The starting design is a 74-residue minibinder that lays two helices against a bacterial GAF domain-containing protein, mostly along a helix near the target's N-terminus.

Target sequence: MSAPIHRLSVDELVPMVRSVLQTETDMIANMANIAALLFETLPQINWAGFYLWKEADRQLVLGPFQGRLACTRIPLGRGVCGTVAQNRETLVVPDVHAFPGHIACDAASESEIVLPVVARGALVGVLDIDSPVKDRFSDADRTRLKEVVSLLVATLEG

Starting binder: MIEKLKKKEKELTKAMKKVAKTLIALYFALYANAGSPLEKIIRKLMKIVMKILDFLDKKRQKARKKRRKLEAAQ

Backbone model:
């Protein structure tokens, strides 16, 4: 299947995420549907998904996603995702090729946004979205995506 | 009273689950009717249902904020 047909606009992302999270409690199922909704609603992206924090391994491990094959493990502090896991702060990277230590899992990616998923003070993982267009992720996108993460976190905290 | 607010939150959650199931059904209907005249009608219905869900969630969050404030004062 080629790139998704955008039946929903970006304005419908948060309402759809809220809806899905009302009817399901399993974290992996919800992450999978969130990745699908992100991939459907956000124009000009080539990957959307989660990496899950594995404390024993001190690594992020690939979770639910949409897009082409991705790196399966990312050490803490490595790449954009590893940096977000370490610092627990959202990063908007306008040009991945200018990011020190960038891990190139997909050569088509030109910009990236990564958000930490923190529940009850503990790192759960990160939400990672890539675009083949530089500077794809605006302040409005960051705000919207922080709301998506907040809705997911609310289900994890009870 | 804290117990009254807990009951309101539960009732709003129950209502939100029903509205959410309706929105998900409309989402599937949207794809099943892609390119037909029904698509526009389904999109309009989805926008209405999205607004209802948002309204209910705002009411639930208001009740939850009140309850948490009262509980913190104990």
């Amino acid at each position: 299947m080629s790139a998704p047909i955008h039946r929903l606009s970006v304005d419908e992302l948060v309402p759809m995420v809220r809806s899905v999270l009302q009817t399901e409690t399993d974290m992996i199922a919800n992450m999978a549907n969130i990745a699908a909704l992100l991939f459907e609603t956000l124009p000009q992206i080539n990957w959307a998904g989660f990496y899950l924090w594995k404390e024993a391994d001190r690594q992020l491990v690939l979770g639910p996603f949409q897009g082409r094959l991705a790196c399966t493990r990312i050490p803490l502090g490595r790449g954009v995702c590893g940096t977000v896991a370490q610092n627990r702060e959202t990063l908007v990277v306008p040009d991945v090729h200018a990011f020190p230590g960038h891990i190139a899992c997909d050569a088509a990616s030109e910009s990236e946004i990564v958000l930490p998923v923190v529940a009850r003070g503990a790192l759960v993982g990160v939400l990672d979205i890539d675009s083949p267009v530089k500077d794809r992720f605006s302040d409005a996108d960051r705000t919207r995506l922080k709301e998506v993460v907040s809705l997911l976190v609310a289900t994890l905290e009870g | 009273m804290i117990e009254k607010l807990k009951k309101k939150e539960k009732e709003l959650t129950k209502a939100m689950k029903k509205v959410a199931k309706t929105l998900i059904a409309l989402y599937f209907a949207l794809y099943a009717n892609a390119g037909s005249p029904l698509e526009k009608i389904i999109r309009k219905l989805m926008k209405i249902v999205m607004k209802i869900l948002d309204f209910l969630d705002k009411k639930r969050q208001k009740a939850r904020k009140k309850r948490r404030k009262l509980e913190a004062a104990q």

Every structure and binding effect described here is predicted by computer, and none has been measured in a lab.

On the binder's first helix, M16, A20, L23 and I24 cover the target's M16, S19, Q22 and T23, while Y27 and Y31 hydrogen-bond to target E40. On its second helix, R43 reaches the backbone of target R7, M50 rests against target E12, P15 and M16, and L53, D54 and D57 gather around target R18. Each round makes substitutions in the incumbent, the best design so far.

## Round 1: Y31H and K47Y

Binder Y31 lies against target R7 and bonds to E40, while binder K47 only grazes target E12. With histidine and tyrosine in their places, the design scores level with the incumbent, which stays. H31 keeps the hydrogen bond but loses R7, and Y47 finds no lasting partner. A smaller polar ring seems adequate at 31.

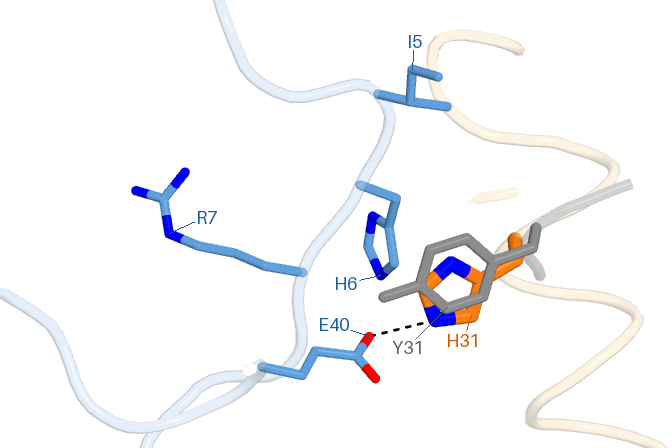
Y31H near target I5, H6, R7 and E40, with the old side chain gray, the new one orange and target residues blue. The close-ups each come from a single predicted structure, whose polar contacts are dashed; the text counts only contacts that most of the models share.

## Round 2: T13N and M50R

Binder T13 has no stable contact, whereas M50 spans target E12, P15 and M16. The pair of substitutions is predicted to be harmful. N13 hydrogen-bonds to target Q22, and R50 bonds to the backbone of target D11, keeping P15 but leaving E12 and M16. The new bonds may not repay the cost of putting a charge on a partly nonpolar patch, though neither substitution is tested alone.

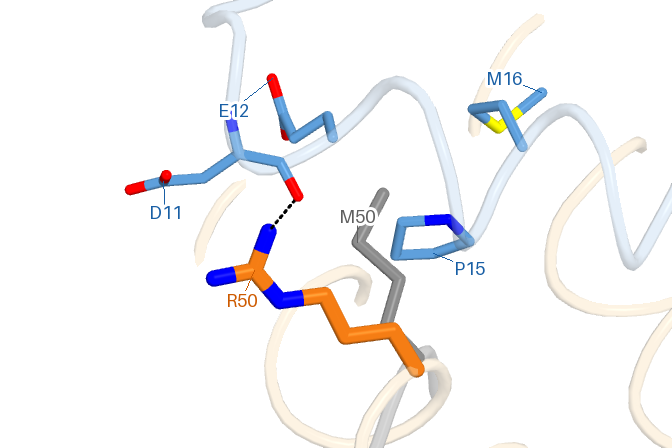
M50R with target D11, E12, P15 and M16.

## Round 3: Y27S

The ring of binder Y27 sits against target L8, M16 and E40, with a hydrogen bond to E40. Shrinking it to serine makes the design less likely to bind, by the model. S27 reaches only target M16, which suggests that tyrosine's bulk and reach are useful here.

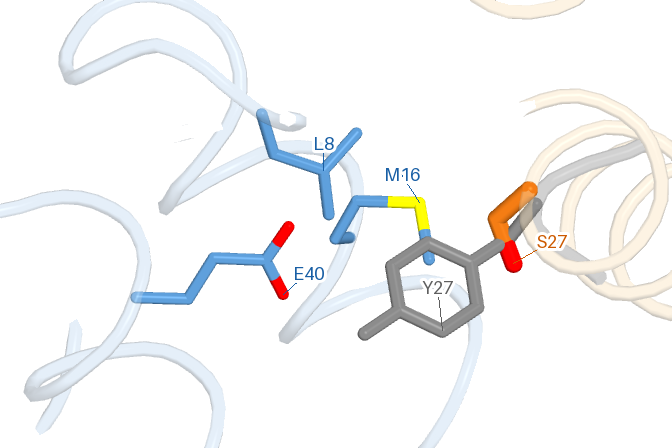
Y27S with target L8, M16 and E40.

## Round 4: Y27I and M50W

Binder Y27 and M50 both touch target M16, the first also reaching L8 and E40, the second E12 and P15. This variant scores far below the incumbent. The model cannot place it reliably, so there are no new contacts to read. Losing the tyrosine, crowding in a tryptophan, or both could be responsible.

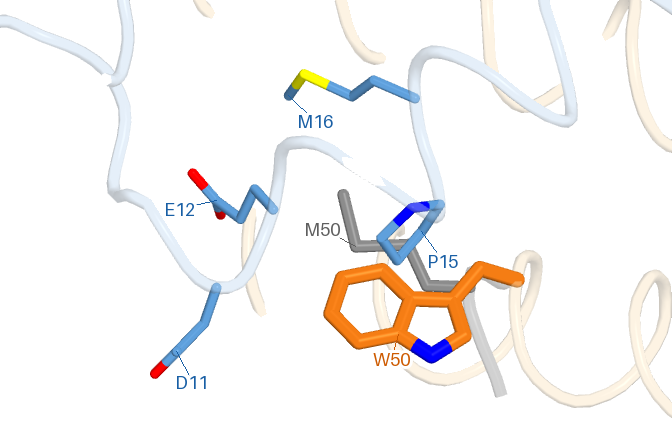
M50W with target D11, E12, P15 and M16.

## Round 5: Y31R and M50A

Arginine replaces the ring beside target R7 and E40, and alanine replaces the methionine over target E12, P15 and M16. Together they are predicted to be harmless, but are not kept. R31 has no settled contact, and A50 touches only P15. Gains elsewhere may compensate, including a salt bridge from binder R43 to target E12 and contact between binder L23 and target P15.

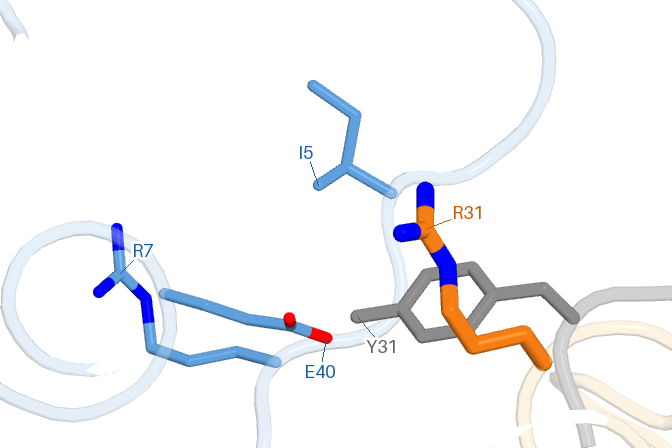
Y31R with target I5, R7 and E40.

## Round 6: L53F and D54E

Binder L53 leans on target R18 and S19, and D54 forms a salt bridge with that arginine. Enlarging both leaves the score about the same and the incumbent in place. F53 meets target R18 and Q22, while E54 loses the bridge. Binder K17 picks up target Q22, so gains and losses may roughly cancel.

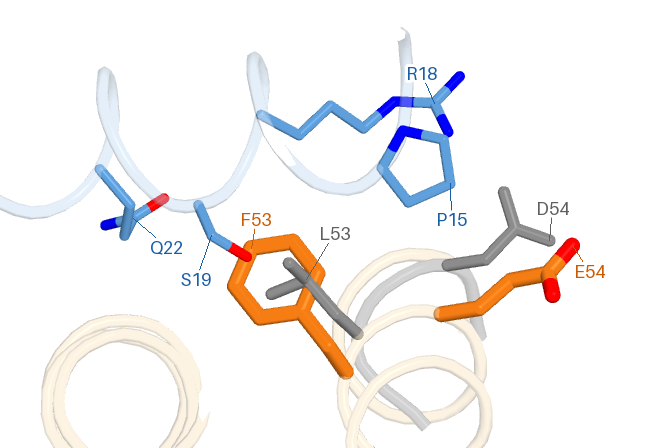
L53F and D54E with target P15, R18, S19 and Q22.

## Round 7: K17N

Binder K17 only brushes target Q22 and T23. With asparagine there, the design is about as likely to bind, by the model, and lysine stays. N17 hydrogen-bonds to Q22 and rests on T23. Such a bond may gain little because it replaces bonds to water.

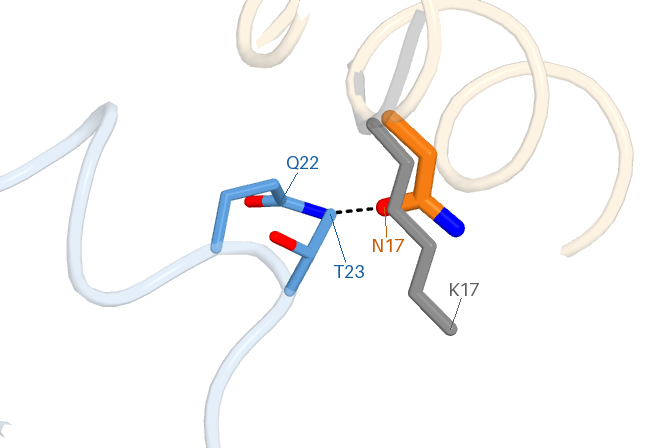
K17N with target Q22 and T23.

## Round 8: Y31W and L53I

These substitutions enlarge the ring beside target R7 and E40 and reshape the side chain on target R18 and S19. The result is neither superior nor inferior by the score, and is not carried forward. W31 preserves the tyrosine's contacts and adds target I5, while I53 keeps only S19. Tryptophan probably fits because it too combines a flat surface with a hydrogen-bond donor.

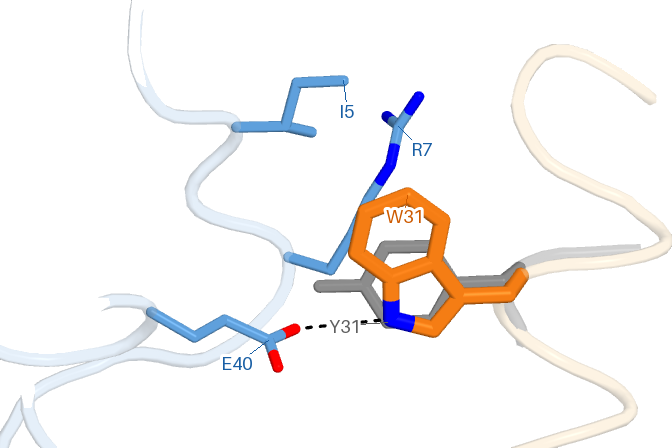
Y31W with target I5, R7 and E40.

## Round 9: D54E

Binder D54, salt-bridged to target R18, grows by one carbon, this time with no accompanying substitution. The variant scores above the incumbent and replaces it. E54 hardly reaches R18, and binder R60 gains a hydrogen bond to target Q22. These contacts do not clearly explain the improvement.

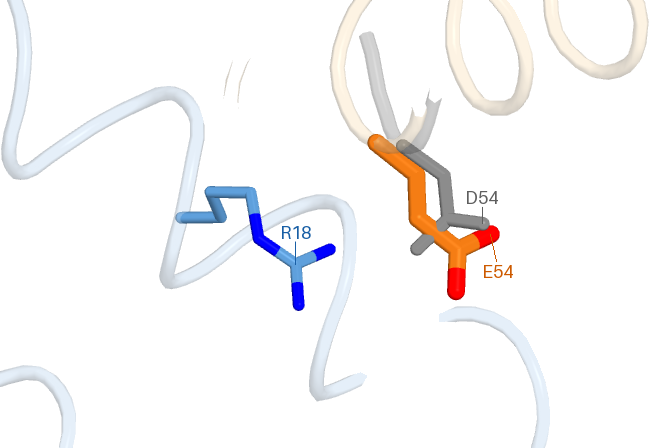
D54E with target R18.

## Round 10: L53I and D57A

Binder L53 touches target R18 and S19, and D57 both lies against R18 and forms a salt bridge with it. The substitutions are predicted to be helpful, and both join D54E in the incumbent.

I53 keeps S19, and A57 still touches R18. Binder E54 now takes up a salt bridge with R18 and settles against target P15. Binder K17 gains target Q22, although the hydrogen bonds from binder A20 and R60 disappear. Removing a competing acid and making room may let the arginine pair better with E54, but the credit belongs to the two substitutions together.

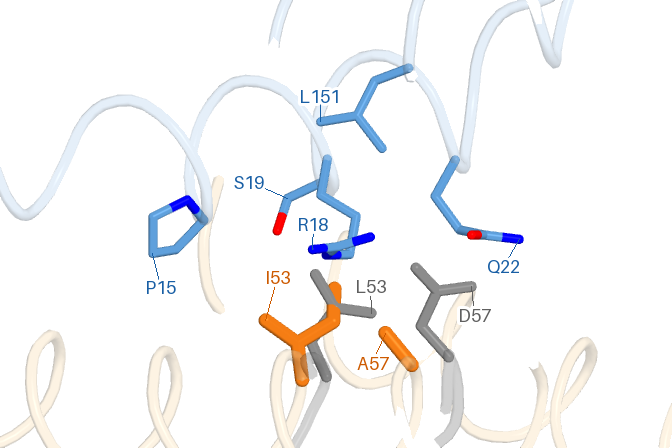
L53I and D57A with target P15, R18, S19, Q22 and L151.

## Round 11: Y31K

Lysine replaces the binder tyrosine that lies along target R7 and bonds to E40. By the score, this design is inferior. K31 makes a salt bridge with E40 but loses the ring's close contact with both residues. That is at best a partial explanation, since arginine also lost those contacts and was tolerated alongside M50A in the starting design.

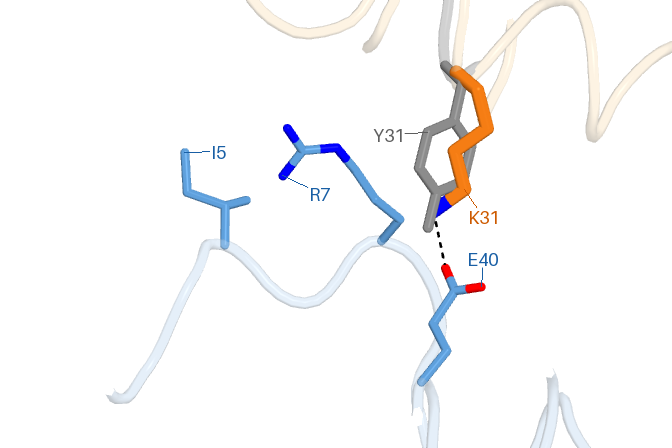
Y31K with target I5, R7 and E40.

## Round 12: E39N and A57E

Binder E39 skims target R7, and A57 sits against target R18. After both substitutions, the model finds binding far less likely. N39 only grazes target I5, E57 scarcely meets R18, and binder E54 loses both its salt bridge and target P15. An acid at 57 may disturb the arrangement around the arginine, though N39 could contribute.

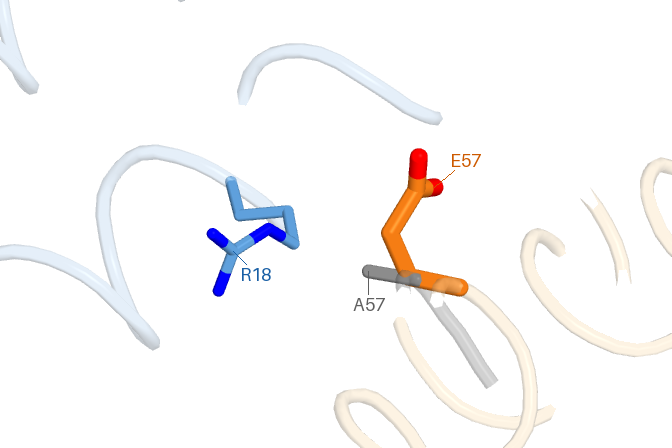
A57E with target R18.

## Round 13: R43E and E54V

Binder R43 hydrogen-bonds to the backbone of target R7, despite their like charges, and E54 holds target P15 and R18. Reversing one charge and removing the other is predicted to be very harmful. E43 shifts to bond with target H6, and V54 retains only P15. Glutamate cannot donate arginine's hydrogen bond and valine cannot form a salt bridge, so either loss may matter.

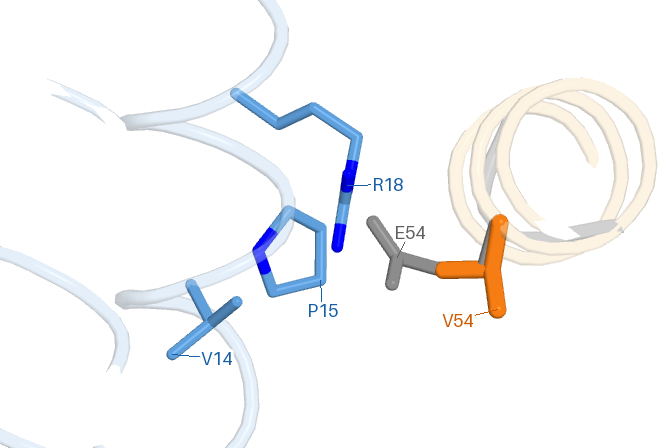
E54V with target V14, P15 and R18.

## Round 14: I24D and A57Q

In the incumbent, I24 rests on target V20 and A57 on target R18. Their polar replacements score far below it. D24 has no lasting contact, and although Q57 hydrogen-bonds to R18, binder E54 lets go of both R18 and P15. The likely costs are the lost nonpolar contact and the displaced salt bridge.

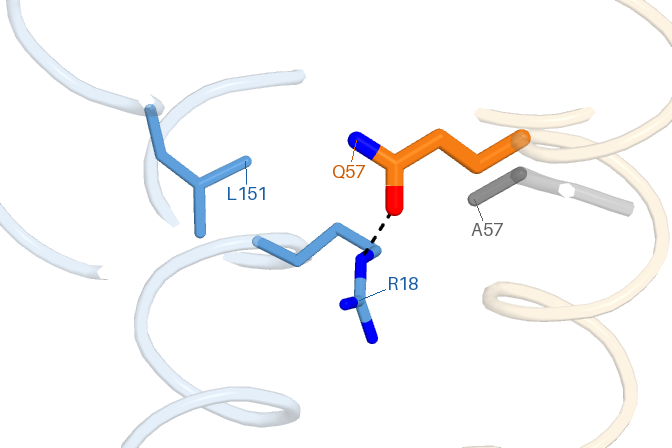
A57Q with target R18 and L151.

## Round 15: M50R and I53N

Binder M50 covers target E12, P15 and M16, with I53 a turn along on target S19. The variant is far inferior by the score. No dependable bound structure emerges, but making two nonpolar positions charged or polar plausibly spoils this face of the second helix.

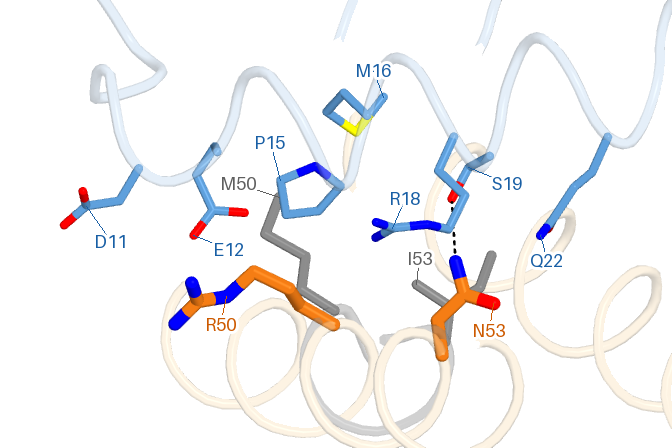
M50R and I53N with target D11, E12, P15, M16, R18, S19 and Q22.

## Round 16: Y31E and M50Y

An acid replaces the ring at target R7 and E40, and a ring replaces the methionine at target E12, P15 and M16. By the model, the design is much less likely to bind. E31 keeps only R7, and Y50 loses target M16. Repulsion from E40 and an awkward fit for the rigid tyrosine are both plausible causes.

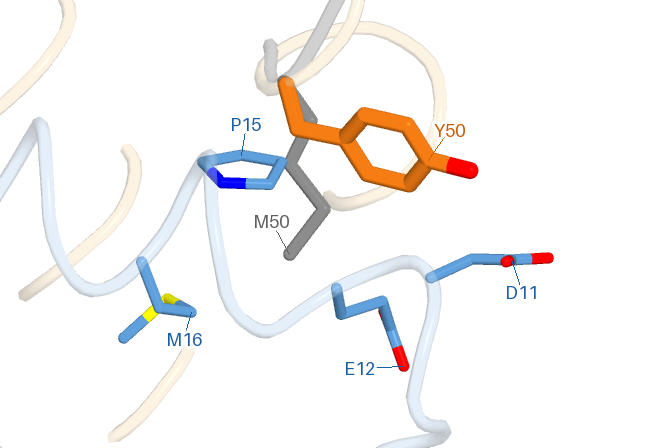
M50Y with target D11, E12, P15 and M16.

## Round 17: E39V and R43Q

Both binder positions lie near target R7, with E39 brushing it and R43 bonding to its backbone. The uncharged pair scores below the incumbent. V39 makes no regular contact, and Q43 only skims target H6 and R7. Losing the backbone bond may outweigh any relief from separating two positive charges.

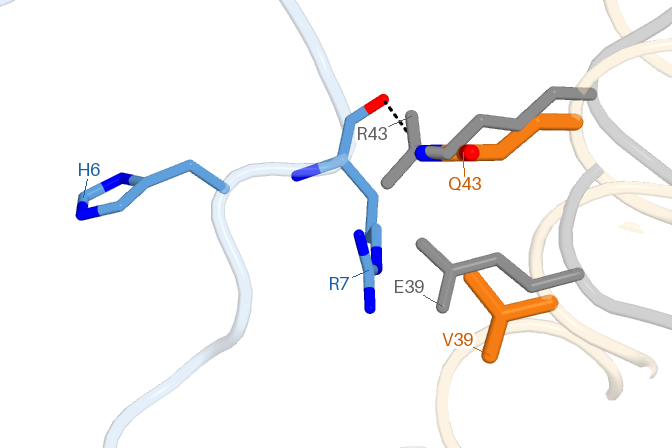
R43Q and E39V with target H6 and R7.

## Round 18: M50N and R60H

Binder M50 lies across target E12, P15 and M16, while R60 now makes only glancing contact with target Q22. These substitutions are predicted to be strongly harmful. N50 touches just P15, and H60 has no stable partner. Alanine at 50 lost the same contacts in a tolerated pair, so asparagine's polarity or the change at 60 may matter more than lost coverage.

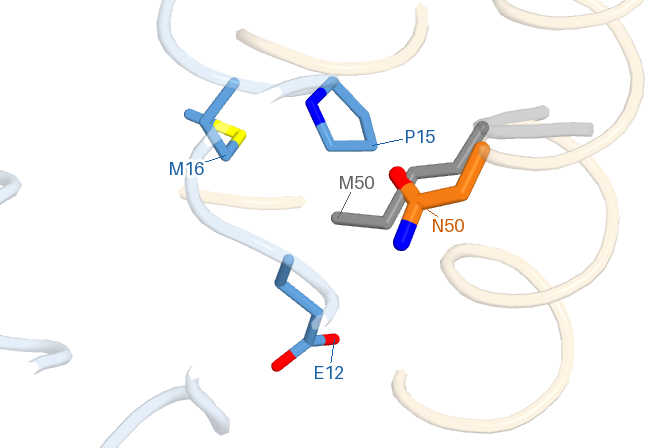
M50N with target E12, P15 and M16.

## Round 19: I24A

Binder I24, which touches target V20, is trimmed to alanine. The design is inferior by the score. A24 makes no lasting contact, and a new one between binder K17 and target T23 apparently fails to compensate. As with aspartate, the likely problem is too little nonpolar reach.

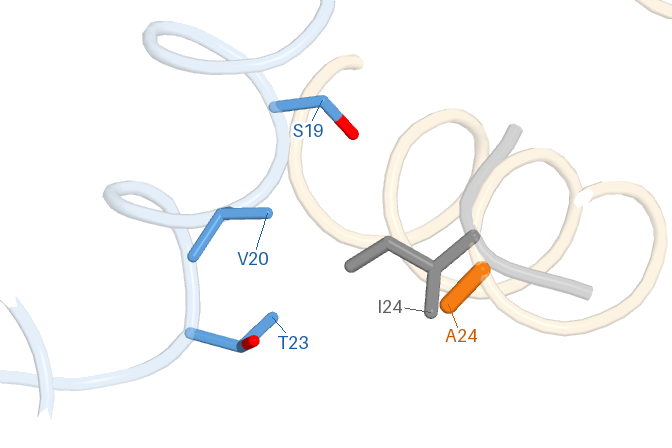
I24A with target S19, V20 and T23.

## The final design

The best design is the incumbent from round 10, carrying L53I, D54E and D57A. It scores far above the starting design, and its interface is predicted with confidence.

Final binder: MIEKLKKKEKELTKAMKKVAKTLIALYFALYANAGSPLEKIIRKLMKIVMKIIEFLAKKRQKARKKRRKLEAAQ

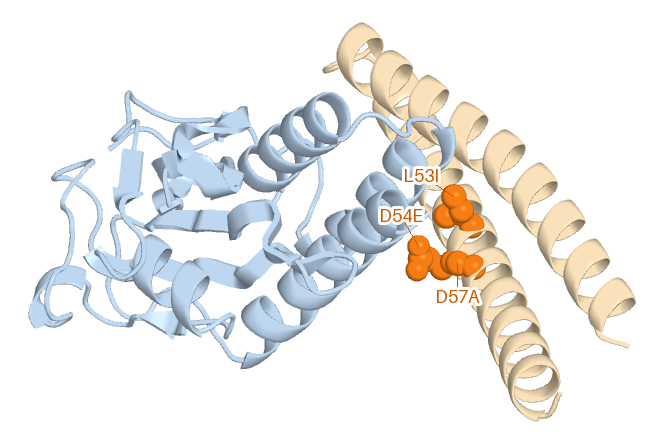
The whole final complex, with the target pale blue, the binder pale orange and side chains that differ from the start as orange spheres.

On the binder's first helix, the predictions favor a substantial nonpolar side chain at 24, against target V20, and tyrosine at 27, spanning target L8, M16 and E40. Shrinking either is unfavorable. Position 31 is more permissive: rings that can hydrogen-bond to E40 fare well, while lysine, and glutamate in the pair tested, do not.

On the second helix, they favor arginine at 43 for the backbone of target R7 and flexible, nonpolar methionine at 50. Alanine at 50 is tolerated in one pairing, but every design with a polar, charged or aromatic residue there scores lower, always with a second substitution present. Around target R18, the preferred combination is isoleucine at 53, glutamate at 54 for the salt bridge, and a small alanine at 57. Longer polar side chains at 57 are best avoided, since the modelled designs carrying them lose the bridge from E54.